A glutamate sits on a helical stretch of a DUF5753 domain-containing protein from Nocardia, with acidic, polar and greasy side chains around it. Nearby are several strands and a loop that carries a tyrosine and an aspartate. This surface was the target for a 116-residue nanobody, edited one candidate at a time and always from the running best. Every structure here was computed, and every effect on binding was judged by a model, with nothing measured.

Target sequence: MTYTQWQEMCATGLAPLQRSLITEEARDRLNRTWQPDIIIGLLQTEAYARAILSACIAVLDLPNDLEETVSARMERQRLLDEDGRSFRFLIGEAALWRTVGTPAVMAEQLERLHDATANPRVSLGIVPLAAEYRAPANGFVIQDSRVVSTETVGGEIVSDQPADIALHEKTFEILENQAVYDAKAKDLIGKVRAFHLTR

Starting nanobody: QVQLVESGGGLVQPRGSLRLSCAASGFIFSIYMTSWYRQAPGKEREMVSTITAKYGITNYSDSVKGRFTISRDNAKNTVYLHMNSLKPEDTAVYYCNAGGSKDGPWGQGTQVTVSS

This is the structural model for those sequences.
């Protein structure tokens, strides 16, 4: 298990980290991602990604390579189109409501999210706000059954230990069981998008 | 090529029992959530039960809770639905599905008929 502080990892900027994720994510065929309150990076619009990455650069006092970083994040999304890959995404309903950028940025982002399941490689579940609390879960990414990654305020935790992987897999299945899909997920996305458009 | 083949349906009397099977091939069954759905004539397809891939966490619709049990055997790429205390209202074509998507893939289904 490795914890690496953001300042150490991103000493030369955020873009090198984003580009390394392209290589690292390409190694594996199954991506399972849980994000409780933000839209998963592979599904972000450029405007949403810009707002998130700008905030990260500012909070962490990183070298400002925003345009290169945004470009790298958008490039990562080509993985969604590669045959033989599978993406199982879970987000918390809070991610739909939480404003990133502006209401217009959120409305565009939610339209992209509504359309994400047209891609046969993408499964998207949304855990409703009213769902019973069953698992203490910060956001995480599981790549195949090989490695798990978790972001904290201070840095990134990466583990390839079987016990950690197993616990994250179990937690993912608990959340997966609570999530809504298909028409229910689209209805929820549409409801919240309408809220952003009228606020 | 993804295939889901349901079997085990039939005609059964009220309060009877039946076990459905769904054999899966053409994909990595052991990493996908699996579901049973049913569709009665003139009605929309509805979720009956779900089971998660590795840890087997289950969910049931209110209409079948306590009467139906979903299980899976990852070594055999098979999901089961054990139906007890059957009612005429359970009459439907039963389908299995992988991945939680209503758009498919779907099998051909297996007919369950509960005589009154």
């Amino acid at each position: 298990m490795t914890y690496t502080q953001w300042q150490e990892m991103c000493a030369t900027g955020l873009a090198p980290l984003q580009r390394s994720l392209i290589t690292e994510e390409a190694r594996d065929r199954l991506n399972r991602t849980w994000q409780p309150d933000i839209i998963i990076g592979l599904l972000q619009t450029e405007a949403y990604a810009r707002a998130i990455l700008s905030a990260c650069i500012a909070v962490l006092d990183l070298p400002n390579d925003l345009e290169e970083t945004v470009s790298a994040r958008m490039e990562r999304q080509r993985l969604l189109d590669e045959d033989g890959r599978s993406f199982r995404f879970l987000i918390g309903e809070a991610a739909l409501w939480r404003t990133v950028g502006t209401p217009a940025v959120m409305a565009e982002q939610l339209e992209r999210l509504h359309d994400a399941t047209a891609n046969p490689r993408v499964s998207l579940g949304i855990v409703p706000l009213a769902a019973e609390y069953r698992a203490p879960a910060n956001g995480f990414v599981i790549q195949d059954s090989r490695v798990v990654s978790t972001e904290t305020v201070g840095g990134e935790i990466v583990s390839d230990q079987p016990a950690d992987i197993a616990l994250h897999e179990k937690t993912f299945e608990i959340l997966e069981n609570q999530a809504v899909y298909d028409a229910k997920a689209k209805d929820l996305i549409g409801k919240v998008r309408a809220f952003h458009l009228t606020r | 090529q993804v295939q889901l083949v349901e079997s085990g349906g039939g005609l059964v009397q009220p309060r009877g029992s039946l076990r459905l099977s769904c054999a899966a091939s053409g994909f990595i069954f052991s990493i996908y959530m699996t579901s049973w759905y049913r569709q009665a004539p003139g009605k929309e397809r509805e979720m009956v039960s779900t089971i998660t891939a590795k840890y087997g966490i289950t969910n049931y619709s209110d209409s079948v809770k306590g009467r139906f049990t979903i299980s899976r055997d990852n070594a055999k790429n098979t999901v089961y639905l054990h139906m007890n205390s059957l009612k005429p209202e359970d009459t439907a074509v039963y389908y299995c599905n992988a991945g939680g998507s209503k758009d498919g893939p779907w099998g051909q289904g297996t007919q369950v008929t509960v005589s009154s």

Positions are counted sequentially along each chain, with no antibody numbering scheme. Edited positions always belong to the binder.

The first candidate changed I to Y at position 31, in CDR1. The starting design had no reliable pose, so I31 had no contacts to speak of. This edit was expected to raise affinity for the target greatly, and it became the running best. Y31 lay against the target's strand residues L30 and S86, and its backbone hydrogen-bonded to the target's R88. A broad ring probably gave the loop a surface to settle on that the short, branched isoleucine could not.

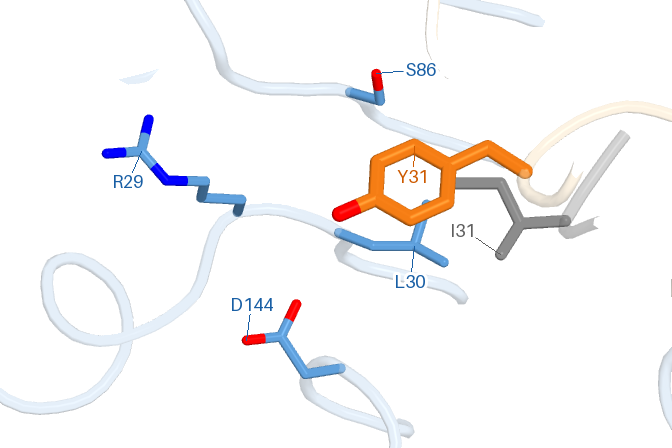
I to Y at position 31 beside the target's R29, L30, S86 and D144, with the old side chain in gray, the new one in orange and target residues in blue. Dashes in these pictures mark polar contacts in a single prediction; only those that persist from model to model count as bonds in the text.

Next came G to P at position 56, in CDR2, where the glycine only grazed the target's E173. With proline engineered in, the target was predicted to find the binder a looser partner. P56 still grazed E173, but the binder's T52 lost its hydrogen bond to that glutamate, I57 lost its packing there, and M33 left the target's Y181. Y31 gained contacts with the target's D144 and S145. Proline's restricted backbone may have bent the loop out of register.

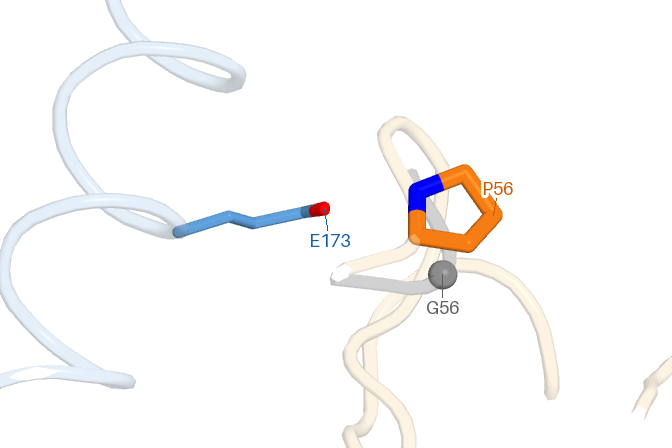
G to P at position 56, with the target's E173.

One candidate paired T to Y at position 52 with Y to W at position 55. T52 had packed against the target's E173 and hydrogen-bonded to it. Y55 had covered the target's E169, K170 and E173, with a hydrogen bond to the backbone of A166 and another from its own backbone to E173. What the pair did, in the model, was reduce binding sharply, leaving no dependable pose. Two larger side chains may have crowded the helix, though their effects could not be separated.

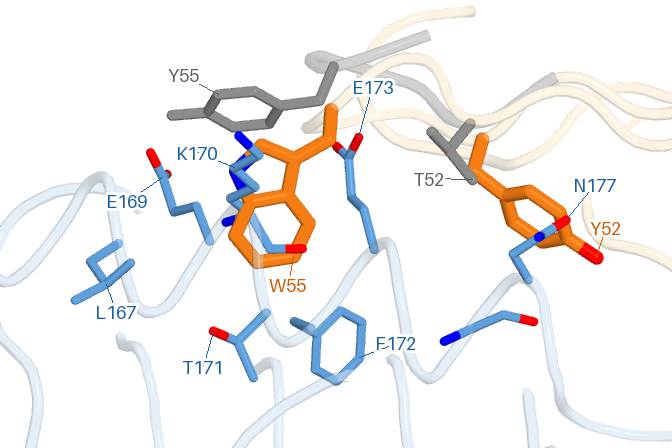
T to Y at position 52 and Y to W at position 55, laid onto the earlier pose near the target's E169, K170, E173 and N177.

I to Q at position 57 replaced a side chain that rested on the target's E173, I174 and N177. For this variant, predicted affinity declined steeply. Q57 touched the same residues, and the backbone of the binder's T58 even gained a hydrogen bond to N177, so the contacts alone did not explain the drop. A polar amide may be a poor cover for the greasy I174.

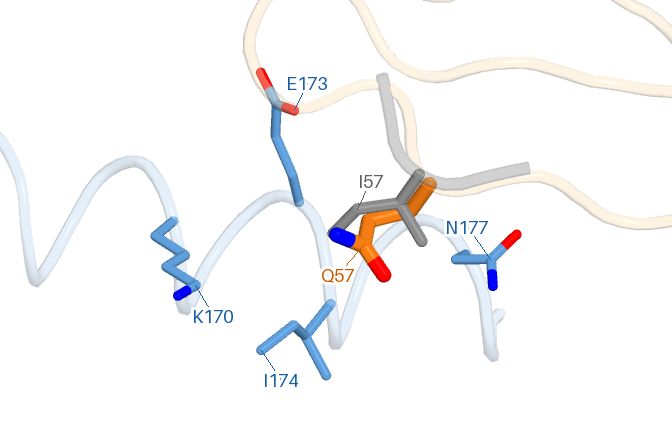
I to Q at position 57, with the target's K170, E173, I174 and N177.

Further along CDR2 came N to L at position 59, where the asparagine just brushed the target's N177. Modelled binding after this edit was weaker. L59 brushed N177 in much the same way, offering no clear explanation, although leucine does give up the option of side-chain hydrogen bonds beside a polar neighbor.

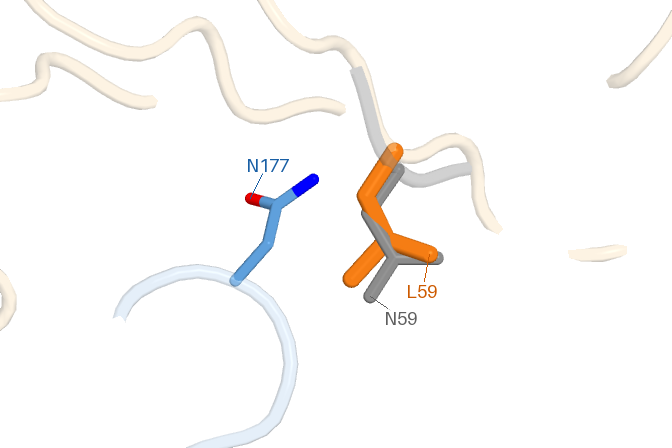
N to L at position 59, with the target's N177.

In CDR3, the edit was K to S at position 102. The lysine had packed against the target's D182 and hydrogen-bonded to it through its backbone. Serine was expected to raise affinity, and this candidate became the running best. S102 kept both interactions, so the gain had no obvious source. The lysine had formed no salt bridge with D182, and a small polar residue may have done the same job with less flexible chain to accommodate.

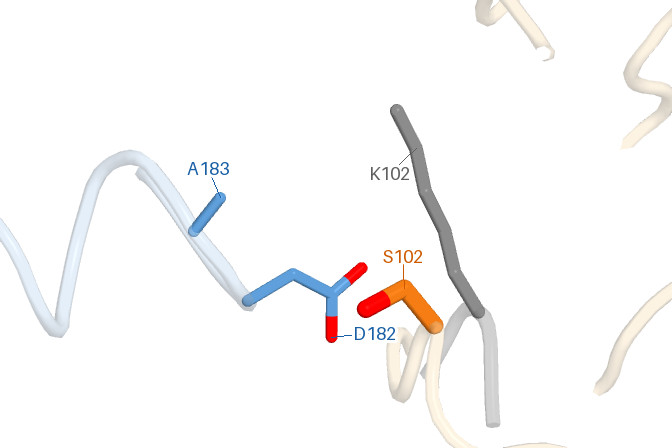
K to S at position 102, with the target's D182 and A183.

Then came G to P at position 100, a glycine in faint contact with the target's Y181 and D182. With this edit built in, the target was predicted to find a looser partner. P100 instead skimmed the target's P120, V122 and S123. The binder lost backbone hydrogen bonds from G99 to S123 and from S102 to D182, as well as Y31's packing on S86. Proline seemed to reshape CDR3 without supplying anything to replace them.

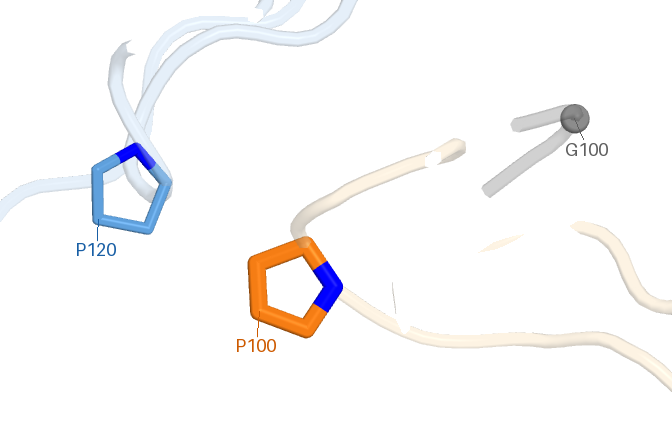
G to P at position 100 near the target's P120, with the old binder laid onto the new pose.

The following candidate returned to CDR1 with Y to N at position 31, where the ring lay on the target's L30 and S86. What this edit did, by the prediction, was reduce binding. N31 kept L30 and made a backbone hydrogen bond to the target's R88, but it no longer packed on S86, and the binder's Y32 came off R88. The small amide probably covered too little of the strands.

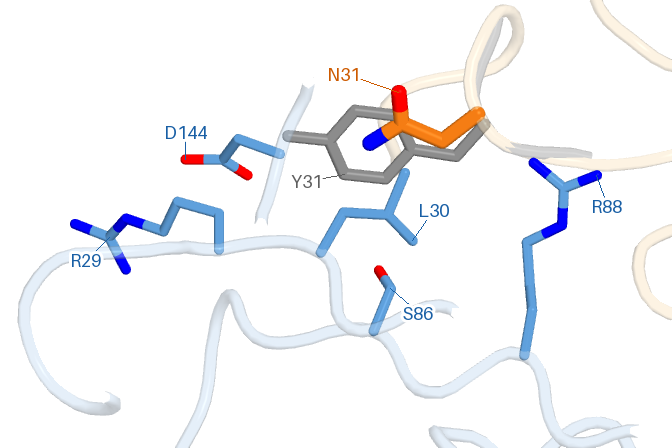
Y to N at position 31, with the target's R29, L30, S86, R88 and D144.

Y to L at position 31 replaced the same ring, and its contacts with L30 and S86, with an aliphatic side chain. For this variant, computed affinity declined a great deal. L31 touched the target just as N31 had, which left its poorer showing unexplained. Taken with the original isoleucine, it suggested that greasiness was not enough here and that tyrosine's shape or reach mattered.

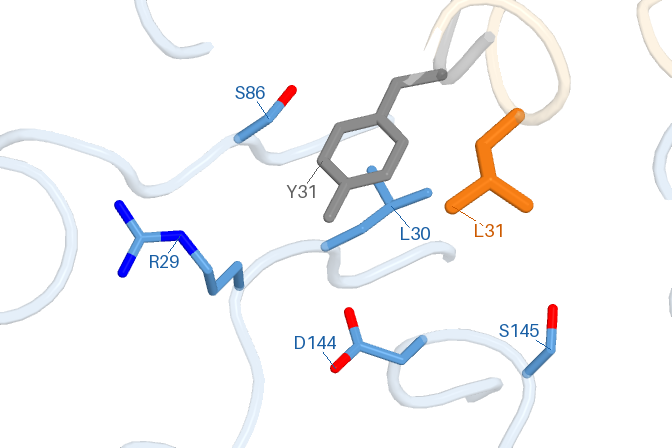
Y to L at position 31, with the target's R29, L30, S86, D144 and S145.

Another candidate combined T to M at position 34 with I to L at position 57. T34 had no consistent contact with the target, while I57 sat on the target's E173, I174 and N177. Predicted binding after these edits was stronger, and both entered the running best. M34 also stayed clear of the target, and L57 kept the same partners. The binder's framework residue Y37 now packed on D182 and N59 hydrogen-bonded to the backbone of N177, while Y32 left R88. The binder may have seated a little differently, but neither edit could be credited alone.

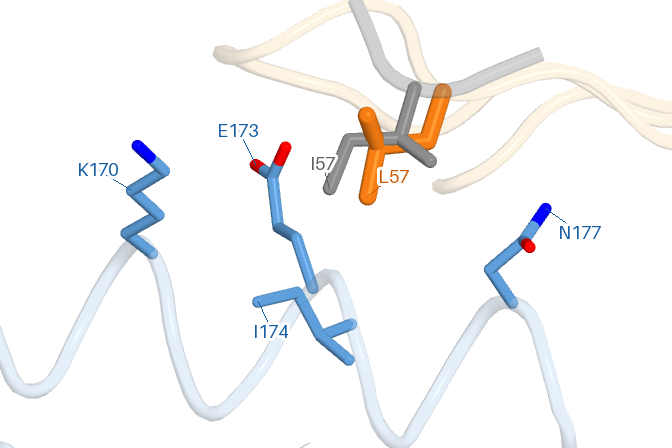
I to L at position 57, with the target's K170, E173, I174 and N177.

G to P at position 100 then appeared alongside D to N at position 103. G100 had lightly touched the target's Y181 and D182, and D103 its T117, A118 and K186. Together, the edits were expected to leave affinity about intact, and the running best stayed as it was. P100 packed on the target's S123 and Y181, N103 hydrogen-bonded to the backbone of T117, N119 and V122, and the binder's T52 and N59 gained contacts with N177. Against that, M33 left Y181, Y37 left D182, and G99 lost its bond to S123. Gains and losses apparently cancelled.

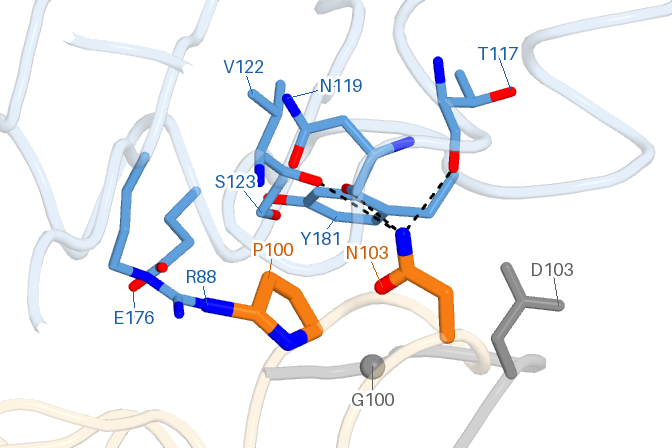
G to P at position 100 and D to N at position 103 near the target's T117, N119, V122, S123 and Y181, with the old binder laid onto the new pose.

D to N at position 103 was also tried with M to L at position 33. M33 had packed on the target's E176 and Y181, and D103 had the same faint contacts as before. With both edits in place, the target was predicted to find a looser partner. L33 kept E176 but lost Y181, and N103 bonded to the backbone of T117. The binder's Y31 and Y32 gained packing on the target, but Y55 came off E169, Y37 came off D182, and S102 lost its backbone bond to D182. Leucine may lack methionine's reach, though it was never tested alone.

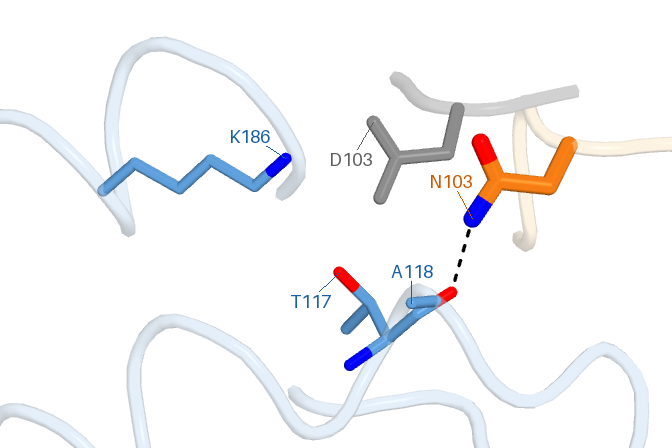
D to N at position 103, with the target's T117, A118 and K186.

Next was G to F at position 100, putting a ring where glycine had skimmed the target's Y181 and D182. What it did, basically, was reduce predicted binding. F100 only grazed the target's S123, and the binder's Y37 lost its packing on D182. The ring apparently found no pocket to fill.

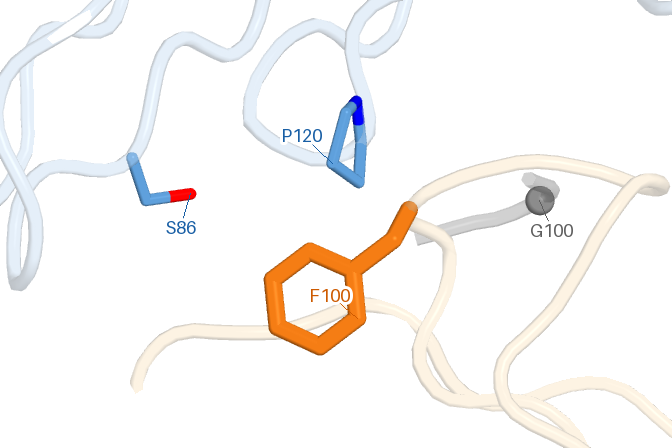
G to F at position 100 near the target's S86 and P120, with the old binder laid onto the new pose.

Y to G at position 32 removed a side chain that packed on the target's S86 and hydrogen-bonded to it. For this variant, modelled affinity declined. G32 merely brushed the target's R88. New hydrogen bonds from the binder's N59 to N177 and from D103 to T117 seemingly could not make up for the missing ring.

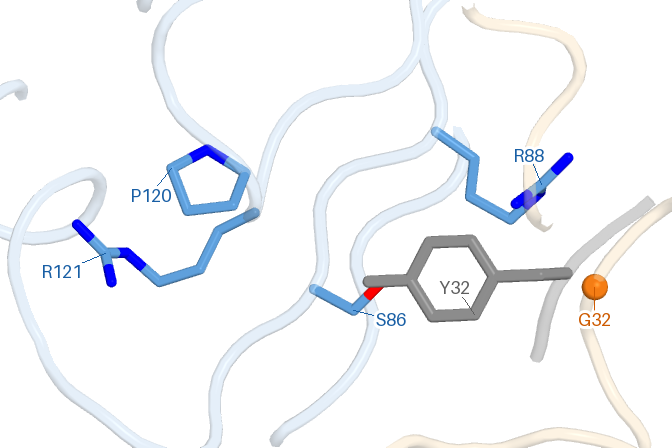
Y to G at position 32, with the target's S86, R88, P120 and R121.

T to S at position 52 trimmed a methyl group from the residue that packed on and hydrogen-bonded to the target's E173. Predicted binding after this edit was much weaker. S52 kept both interactions, and the binder's Y32 regained R88, so the contacts did not account for the loss. Threonine's branch may fill a small gap or hold the hydroxyl in position.

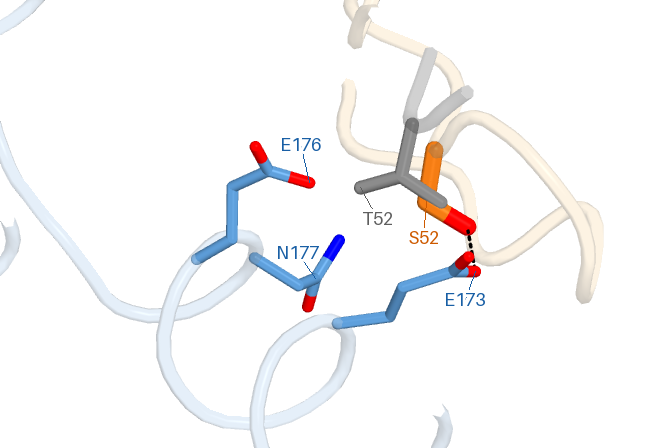
T to S at position 52, with the target's E173, E176 and N177.

Y to H at position 55 put a smaller ring in place of the one that spanned the target's E169, K170 and E173 and bonded to the backbone of A166. This edit was expected to lower affinity substantially. H55 kept K170 and E173, even adding a hydrogen bond to the latter, but lost E169 and A166. Histidine was probably too short to stretch along the helix.

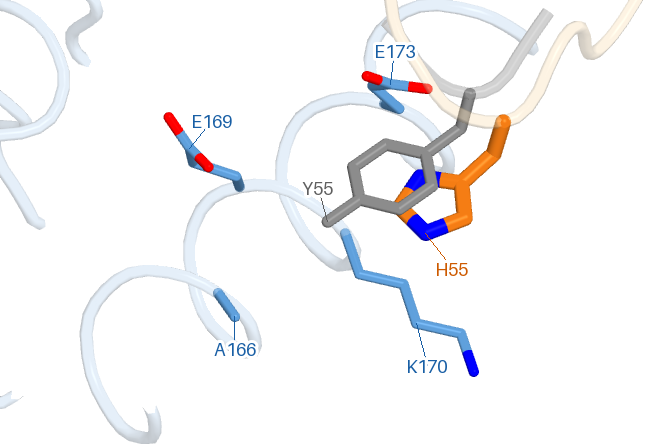
Y to H at position 55, with the target's A166, E169, K170 and E173.

Y to N at position 55 exchanged that same tyrosine, with its contacts from A166 to E173, for a small amide. With asparagine engineered in, the target was predicted to find a far looser partner, and no trustworthy pose emerged. As with histidine, the likely problem was the loss of tyrosine's broad face and distant hydroxyl.

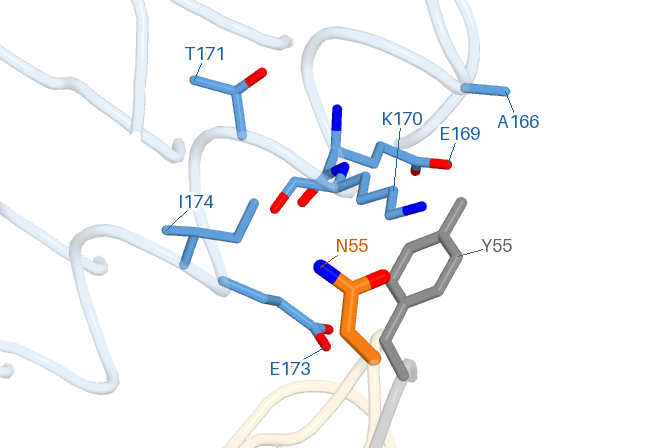
Y to N at position 55, laid onto the earlier pose near the target's A166, E169, K170 and E173.

The best design overall carried I to Y at position 31, T to M at position 34, I to L at position 57 and K to S at position 102. It was predicted to bind far better than the start, with moderate confidence in the modelled interface.

Final nanobody: QVQLVESGGGLVQPRGSLRLSCAASGFIFSYYMMSWYRQAPGKEREMVSTITAKYGLTNYSDSVKGRFTISRDNAKNTVYLHMNSLKPEDTAVYYCNAGGSSDGPWGQGTQVTVSS

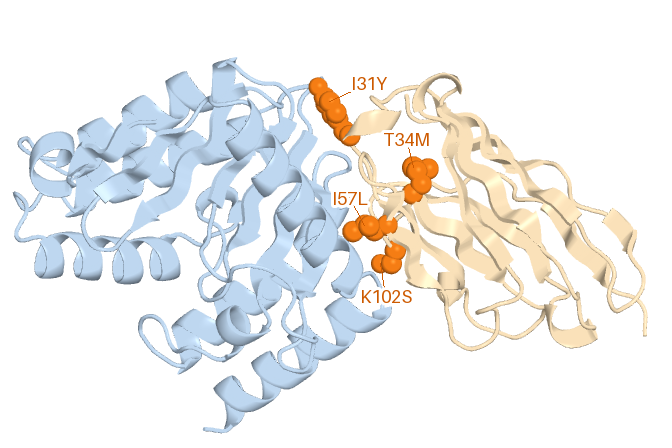
The whole final complex, with the target in pale blue, the binder in pale orange and the side chains that differ from the start as orange spheres.

On this target, the predictions favored a close CDR2 fit around E173 and its helix. That meant threonine at position 52 to hydrogen-bond to the glutamate, tyrosine at 55 to reach toward A166, and a nonpolar side chain at 57 over I174. The binder's K54 added a salt bridge to E169, and N59 bonded to the backbone of N177. On the strands, they favored tyrosines at 31 and 32, against the target's L30 and S86 respectively. Around the target's Y181 and D182, the best design used M33, the framework residues M47 and Y37, and a small polar S102 that also reached K186, while the backbone of its G99 bonded to the target's S123.

The predictions argued against shrinking the tyrosines, swapping threonine 52 for serine, enlarging 52 and 55 together, or putting glutamine at 57 or leucine at 59. They also favored leaving glycine at 56 and 100, where no replacement brought a gain. Keeping the same contacts was no guarantee, since even the loss of one methyl group beside E173 carried a large predicted cost.